The target was an anti-sigma factor antagonist from an Armatimonadota bacterium. Its binding site was a largely hydrophobic helical surface, bordered by loops and charged side chains.

Target sequence: MNLRVEVDRDMPSPEMVIVRVEGEVDVYTSPRLKQEIVEQLNDGKTRIIVDLNSVEYLDSTALGVLIGGLKRARERGGDLQLICNNARILRIFEITGLTRIFQIHRSREEALAAPR

The binder was a nanobody of 122 residues, which began as: QVQLQESGGGLVQAGGSLRLSCAASGNNFVFLPMGWYRQAPGKERELVAGISLLGRTYYADSVKGRFTISRDNAKNTVYLQMNSLKPEDTAVYYCAVVALDQGDGYEIYDYWGQGTQVTVSS

This is the structural model for those sequences.
Amino acid sequence: MNLRVEVDRDMPSPEMVIVRVEGEVDVYTSPRLKQEIVEQLNDGKTRIIVDLNSVEYLDSTALGVLIGGLKRARERGGDLQLICNNARILRIFEITGLTRIFQIHRSREEALAAPR
Amino acid sequence: QVQLQESGGGLVQAGGSLRLSCAASGNNFVFLPMGWYRQAPGKERELVAGISLLGRTYYADSVKGRFTISRDNAKNTVYLQMNSLKPEDTAVYYCAVVALDQGDGYEIYDYWGQGTQVTVSS
Repeated sequence: MNLRVEVDRDMPSPEMVIVRVEGEVDVYTSPRLKQEIVEQLNDGKTRIIVDLNSVEYLDSTALGVLIGGLKRARERGGDLQLICNNARILRIFEITGLTRIFQIHRSREEALAAPR
Repeated sequence: QVQLQESGGGLVQAGGSLRLSCAASGNNFVFLPMGWYRQAPGKERELVAGISLLGRTYYADSVKGRFTISRDNAKNTVYLQMNSLKPEDTAVYYCAVVALDQGDGYEIYDYWGQGTQVTVSS
């Protein structure tokens, strides 16, 4: 299964990055997403936005990567937020209660307009 | 903590059927995938069947068409209906779940049952 991860650094401020994820995030592909999140944090990005709108599937390993990324970002005084407008993927976050810990925007525009 | 209660194993003749069940419980846990692994003597443990929180299923090729996995989310219970059993299905079957602790930290843990013997006689 193919996973594509694209990093967009053309942002309104230098601490911000959007990590766009396409395809399926599972046990085989989630290490690539984890590595990218860690690399952005090490590069000094304090506001990481993971765009899930092109994600077809998330499993428990994907959720673990996102939770771990959030914790790593917060340890550095930053945050990890999500973009997702896919009802099926959103339901995963709703049922698990993860909407209580992630800020989830419906669009790039919403995410870029949000205060920290 | 998470507790897993397995049942349904035993001895059966080839061609017969068994139904395994595993009930997961724990305060402040959500059970993500649930499923069954098996380990025959001298072999590595293998995933037999799994079912996600929203019902997406996986089956090993060796059991496809013969085994059916299902779950009851109200009871946090996973079932494995094993039909057309073969001597090659003889193994210890382990319930496995991935659980999200919704308490502080939102940690994810793997839990395993103690295992139940399934023996298929020729």

Numbering is sequential along each chain and follows no antibody scheme. All structures and effects on binding came from computational prediction, not laboratory measurement.

At the start, binder residues V30, L32, P33, L53, V98, L100, Y106 and I108 covered the target's S60, L63, I67, I95, T96, L98 and I101. Around this patch, binder R56 and E107 formed salt bridges with target E24 and K71, respectively, and binder Q102 hydrogen-bonded to the backbone of target T96. Each mutant was made from, and compared with, the best design so far.

## Mutant 1: L54F/G105L

In our computational screen, L54F/G105L was predicted to weaken binding greatly. Binder L54 had rested against target R91, and the backbone of G105 had hydrogen-bonded to target K71. The mutant could not be placed reliably. Added bulk or the loss of glycine's flexibility may have been responsible, and the starting design was kept.

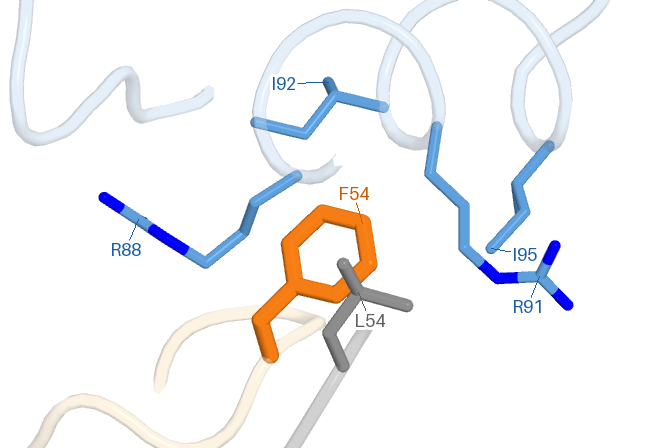
L54F beside target R88, R91, I92 and I95, with the old side chain gray, the new one orange and target residues blue. Dashes in these pictures mark polar contacts in a single prediction; the discussion ignores those that don't recur across predictions.

## Mutant 2: P33D/G103A/Y109K

Introducing P33D/G103A/Y109K gave a large improvement in predicted binding. In CDR1, proline had simply leaned on target S60, whereas aspartate hydrogen-bonded to it, despite the like charge of target D59 nearby. Binder positions 103 and 109 made no lasting contact before or after, and L100 lost touch with target T96. The new bond may have helped, although no mutation was isolated. All three were carried forward.

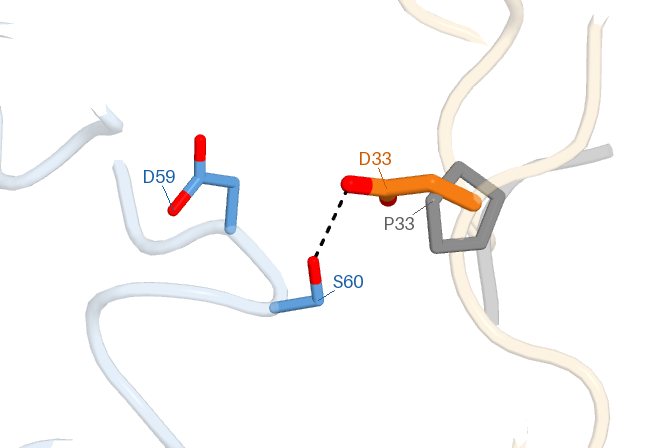
P33D beside target D59 and S60.

## Mutant 3: V30N

With V30N introduced, the predicted affinity of the binder for the target fell. Both side chains lay against target T96, and binder D33 even gained a hydrogen bond to the backbone of target S60. Asparagine may have paid a price for shedding water without finding a polar partner.

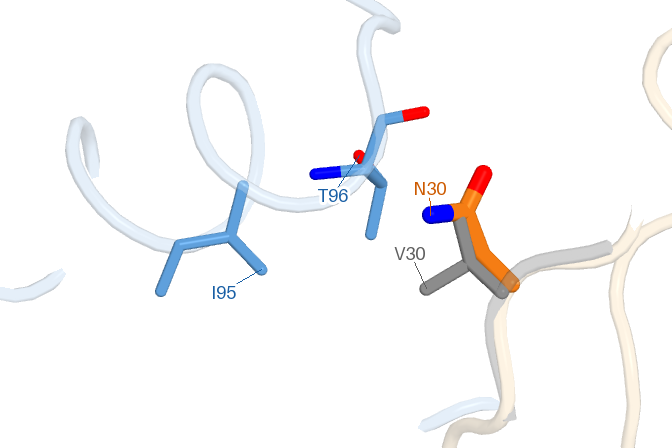
V30N near target I95 and T96.

## Mutant 4: L54F/Q102M

L54F/Q102M was predicted to weaken binding sharply. Phenylalanine kept leucine's contact with target I92. Methionine touched target G97 but could not reproduce glutamine's hydrogen bond to the T96 backbone. Binder Y106 also lost a hydrogen bond to target R100, and I108 parted from target I67, suggesting a loosened CDR3.

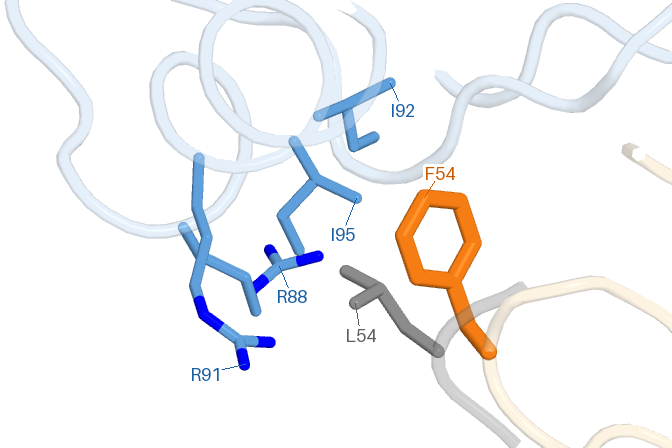
L54F among target R88, R91, I92 and I95.

## Mutant 5: L32Y/R56M/I108F

Introducing L32Y/R56M/I108F brought a steep decline in predicted binding, and no dependable complex emerged. Methionine lacked the charge that had paired binder R56 with target E24. The aromatic rings may also have crowded the surface where binder L32 had met target S60 and I108 had met target L63 and I67.

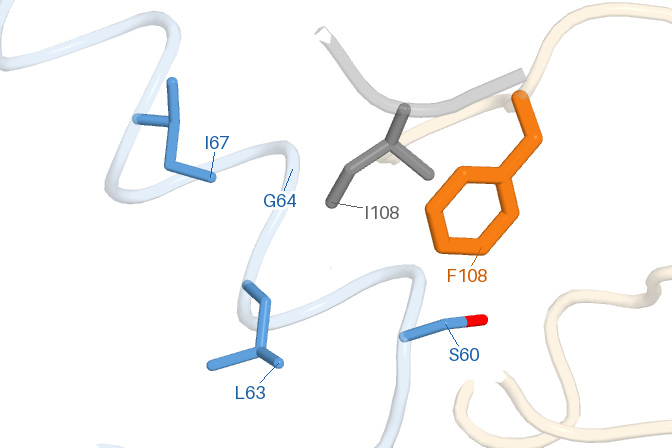
I108F laid onto the earlier design's pose, near target S60, L63, G64 and I67.

## Mutant 6: V98E/Q102Y

With V98E/Q102Y in place, computed affinity fell steeply, and the binder's position became uncertain. Its V98 had sat against target S60, where a glutamate might have been partly buried and repelled by target D59. Tyrosine meanwhile replaced the amide that had bonded to the target's T96 backbone.

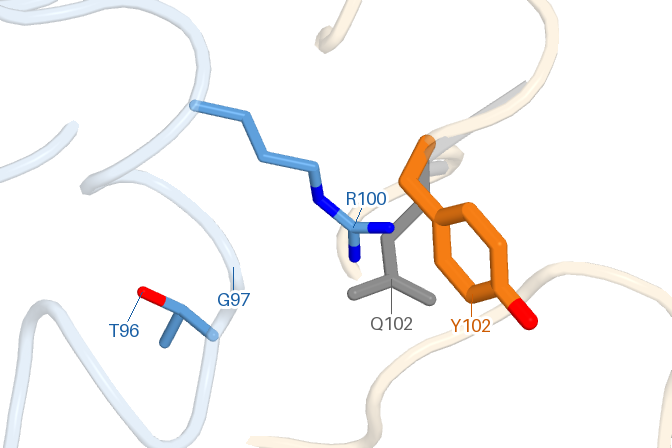
Q102Y overlaid on the earlier design's pose, with target T96, G97 and R100.

## Mutant 7: L100V/Y106V

In the screen, L100V/Y106V was predicted to weaken binding severely. Binder L100 and Y106 had both covered target L98, while the tyrosine also touched target I101 and hydrogen-bonded to R100 and the G97 backbone. No convincing arrangement was found, perhaps because two short valines could not span this patch.

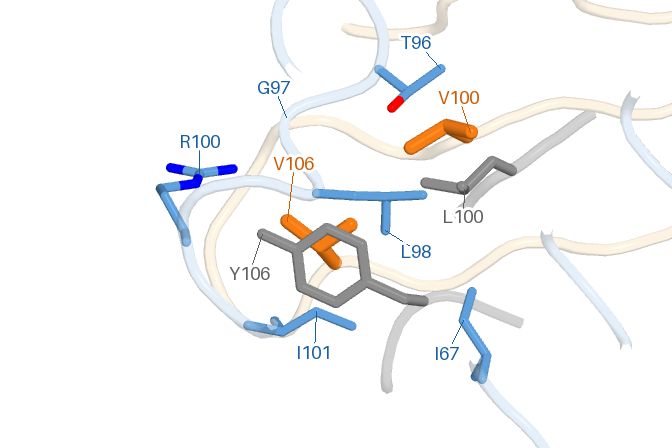
L100V and Y106V near target G97, L98, R100 and I101.

## Mutant 8: L53R/R56E

Introducing L53R/R56E produced a large decline in modelled binding and left no trustworthy structure. In CDR2, a charge replaced the leucine lying on target I95, and the partner of target E24 turned from positive to negative. Either mismatch could have disrupted the interface.

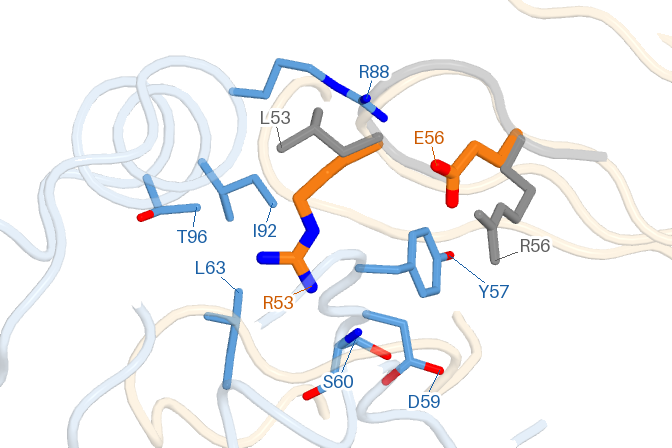
L53R and R56E laid onto the earlier design's pose, near target Y57, D59, R88 and I92.

## Mutant 9: D33L/Y58K/Q102L

With D33L/Y58K/Q102L introduced, predicted affinity dropped sharply, and the complex was poorly defined. Binder Y58 had made no regular contact, but D33 and Q102 had hydrogen-bonded to target S60 and T96. Leucine side chains could supply neither bond, a plausible reason for the drop.

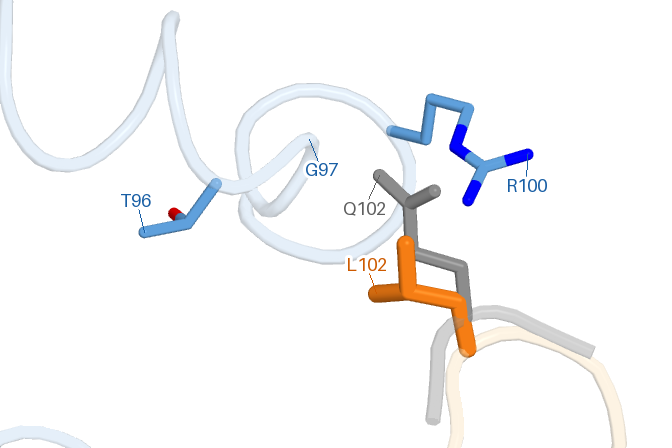
Q102L beside target T96, G97 and R100.

## Mutant 10: D33S/Q102L

D33S/Q102L was predicted to make binding much weaker. Serine only grazed target S60, and leucine hardly reached target T96, so two hydrogen bonds gave way to marginal contacts. Binder Y106 again lost its bond to target R100, hinting that Q102 helped to position the loop.

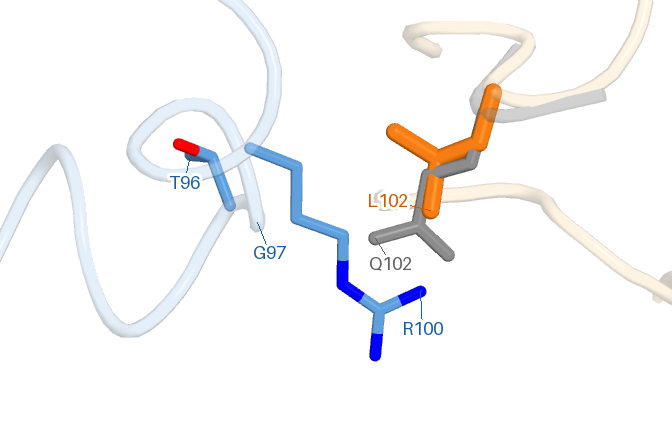
Q102L with target T96, G97 and R100.

## Mutant 11: V30A/L100W/I108L

Introducing V30A/L100W/I108L led to a large decline in predicted binding. Binder positions 30 and 108 kept their partners, while tryptophan extended beyond target L98 to G97 and T96, bonding to the latter's backbone. Binder Y106, however, traded target L98 and R100 for K71 and R74, and G105 lost its bond to target K71. The bulky indole may have displaced the rest of CDR3.

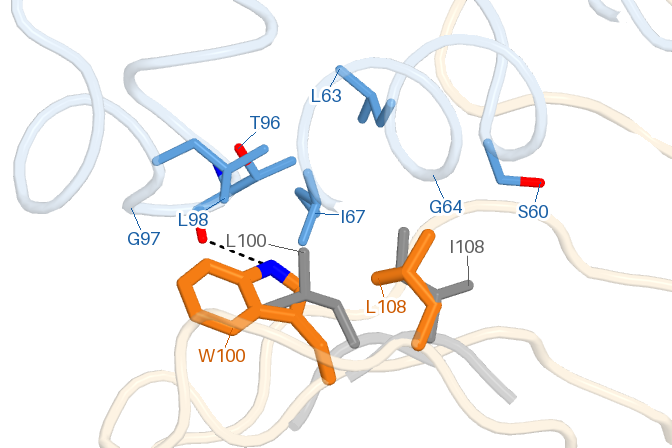
L100W and I108L near target L63, I67, T96 and L98.

## Mutant 12: V30F/Y106I/E107Y

With V30F/Y106I/E107Y introduced, modelled affinity fell. Binder F30 reached target I95 as well as T96. Binder I106 retained target I101 but exchanged G97, L98 and R100 for I67 and a bond from its own backbone to K71. Binder Y107 found nothing to replace the salt bridge with target K71. The losses apparently outweighed the gains.

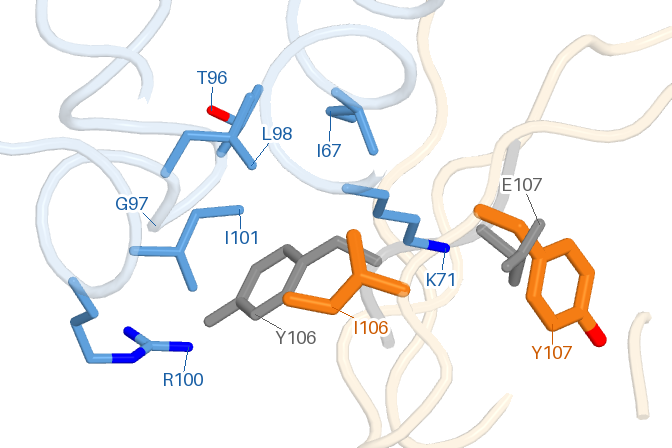
Y106I and E107Y near target I67, K71, L98 and I101.

## Mutant 13: L53F/L54F/V98A

In the screen, L53F/L54F/V98A was predicted to weaken binding. Binder position 53 moved from target I95 to D59, S60, L63 and I92, and F54 spread from target I92 to Y57, L58, R88 and I89. Alanine scarcely reached target S60, where valine had fitted. The broader contacts did not explain the decline, though crowding or a cavity might have.

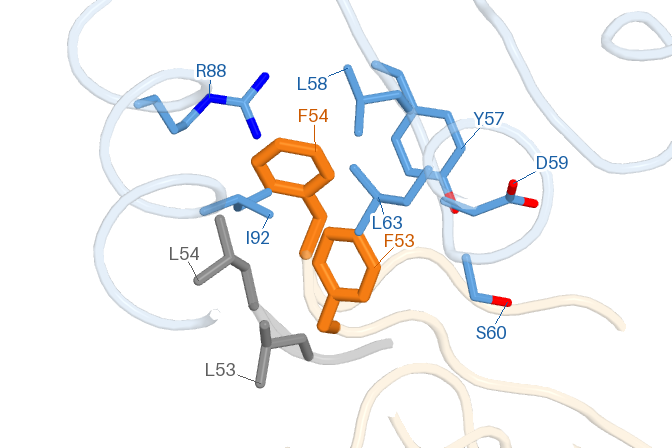
L53F and L54F among target Y57, D59, L63, R88 and I92.

## Mutant 14: S52L

Introducing S52L gave an improvement in predicted binding. This CDR2 serine had only brushed target Y57, whereas leucine settled against both Y57 and D59. Binder D33 also nestled against target S60. The larger, nonpolar side chain probably filled spare room beside the target loop, and this mutant became the best design so far.

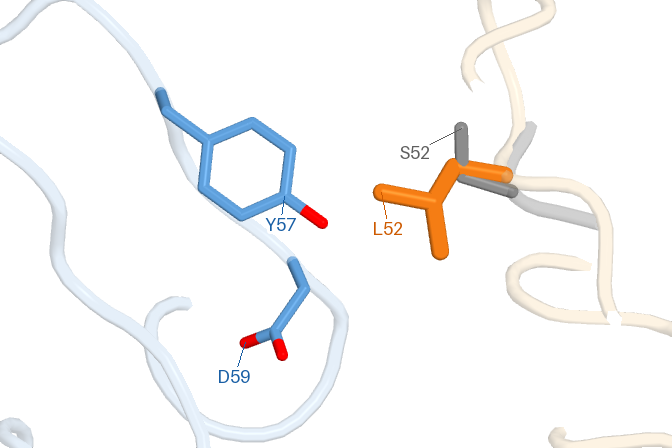
S52L beside target Y57 and D59.

## Mutant 15: D33N/R56T

With D33N/R56T introduced, computed affinity fell greatly, and the binder could not be positioned with confidence. Asparagine should have eased repulsion from target D59, though it may have altered the bond to S60. Threonine had neither arginine's charge for target E24 nor its length for lying along Y57.

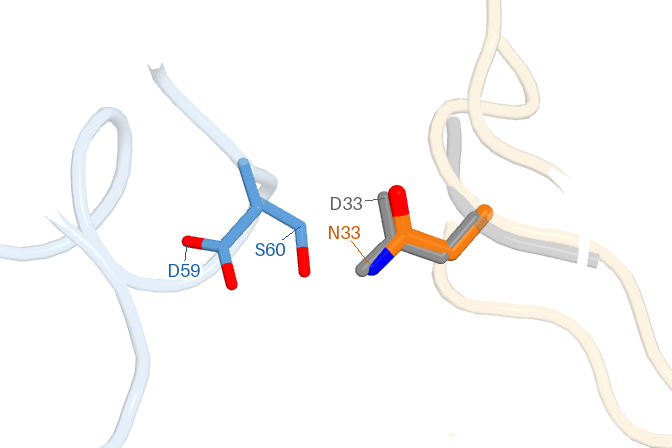
D33N overlaid on the earlier design's pose, beside target D59 and S60.

## Mutant 16: L52S/Q102L/K109Y

L52S/Q102L/K109Y was predicted to weaken binding greatly. The restored serine touched target Y57 but not D59, and leucine again forfeited the hydrogen bond to target T96. Both losses probably mattered. Binder position 109 had no steady partner in either form, although an indirect effect remained possible.

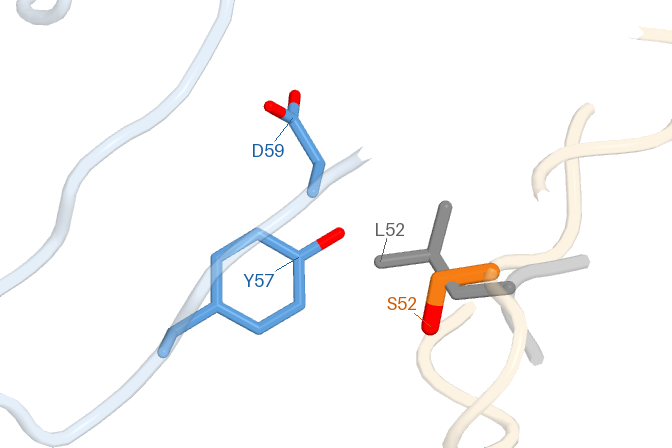
L52S beside target Y57 and D59.

## Mutant 17: D33N/L52S/D104R

Introducing D33N/L52S/D104R caused a steep decline in predicted binding, and the binder shifted on the target. Its positions 33 and 52 let go of target S60, Y57 and D59, while position 104 stayed out of contact. Binder L32 and I108 also lost target L63 and I67, respectively, suggesting that D33 and L52 had helped to fix the orientation.

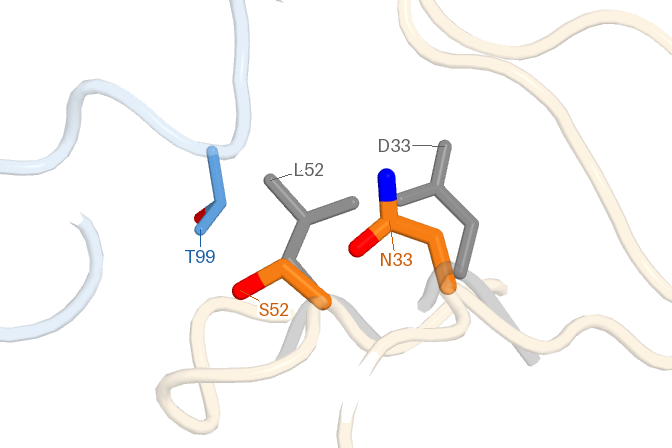
D33N and L52S with target T99, the old binder laid onto the new pose.

## Mutant 18: L54D/I108L

With L54D/I108L in place, predicted affinity dropped steeply. Aspartate swapped leucine's packing against target R88 and I92 for a salt bridge with R88, but binder R56 lost target E24 and ended up near that same positive R88. Binder L108 merely skimmed the target helix where isoleucine had engaged L63 and I67. One new ion pair evidently could not compensate.

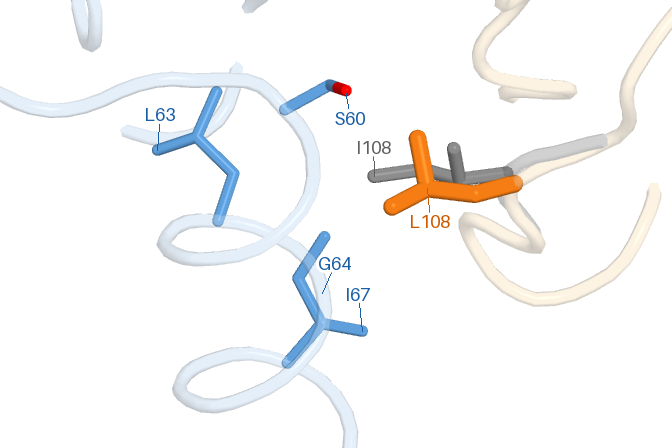
I108L against target S60, L63, G64 and I67.

## Mutant 19: D104R/Y106W

In our computational screen, D104R/Y106W was predicted to strengthen binding. Tryptophan gave up tyrosine's hydrogen bond to target R100 but lay across G97 and R100 as well as L98 and I101, and binder L100 regained target T96. Binder position 104 still had no steady contact. The broader ring was the likelier cause, although a charge effect could not be excluded. Both mutations were kept.

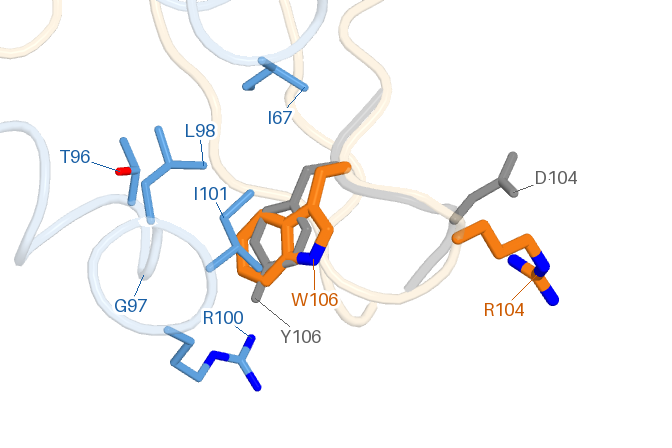
D104R and Y106W with target G97, L98, R100 and I101.

## The resulting design

The best design overall carried P33D/S52L/G103A/D104R/Y106W/Y109K. It was predicted to bind far better than the start, through a confidently modelled interface.

Final sequence: QVQLQESGGGLVQAGGSLRLSCAASGNNFVFLDMGWYRQAPGKERELVAGILLLGRTYYADSVKGRFTISRDNAKNTVYLQMNSLKPEDTAVYYCAVVALDQARGWEIKDYWGQGTQVTVSS

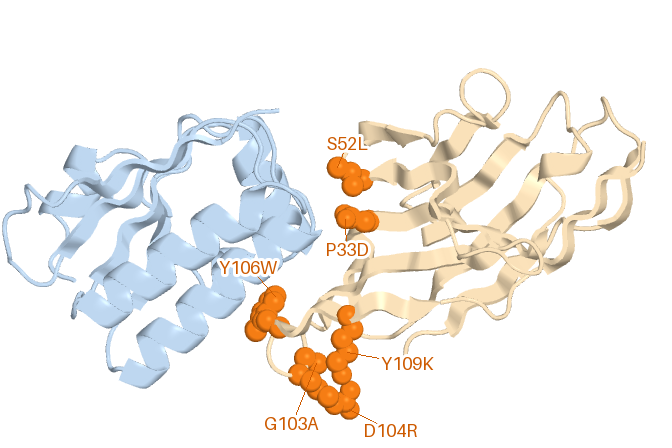
The whole final complex, with the target pale blue, the binder pale orange and side chains that differ from the start as orange spheres.

The predictions favored a binder that covered the middle of the site with medium-sized aliphatic side chains: V30, L32, L53, L54, V98, L100 and I108. Extra bulk suited two places, with leucine at binder position 52 against target Y57 and D59, and tryptophan at 106 over target G97, L98, R100 and I101. Only the leucine's benefit was shown in isolation.

They also favored three polar anchors on the binder: aspartate at 33 for target S60, arginine at 56 for target E24, and glutamine at 102 for the target's T96 backbone. Every mutant that replaced one of these fared far worse, though each carried other mutations too. Binder G105 retained its backbone bond to target K71, whereas the salt bridge from E107 was absent from the final interface.

The changes to avoid, judged mostly from combined mutations, were new charges at binder positions 53, 54 and 98, asparagine at 30, smaller aliphatic residues at 106, and aromatic rings in place of the central aliphatic side chains. Added contacts did not by themselves improve predicted binding, and the favored designs filled spare room while keeping the polar anchors in place.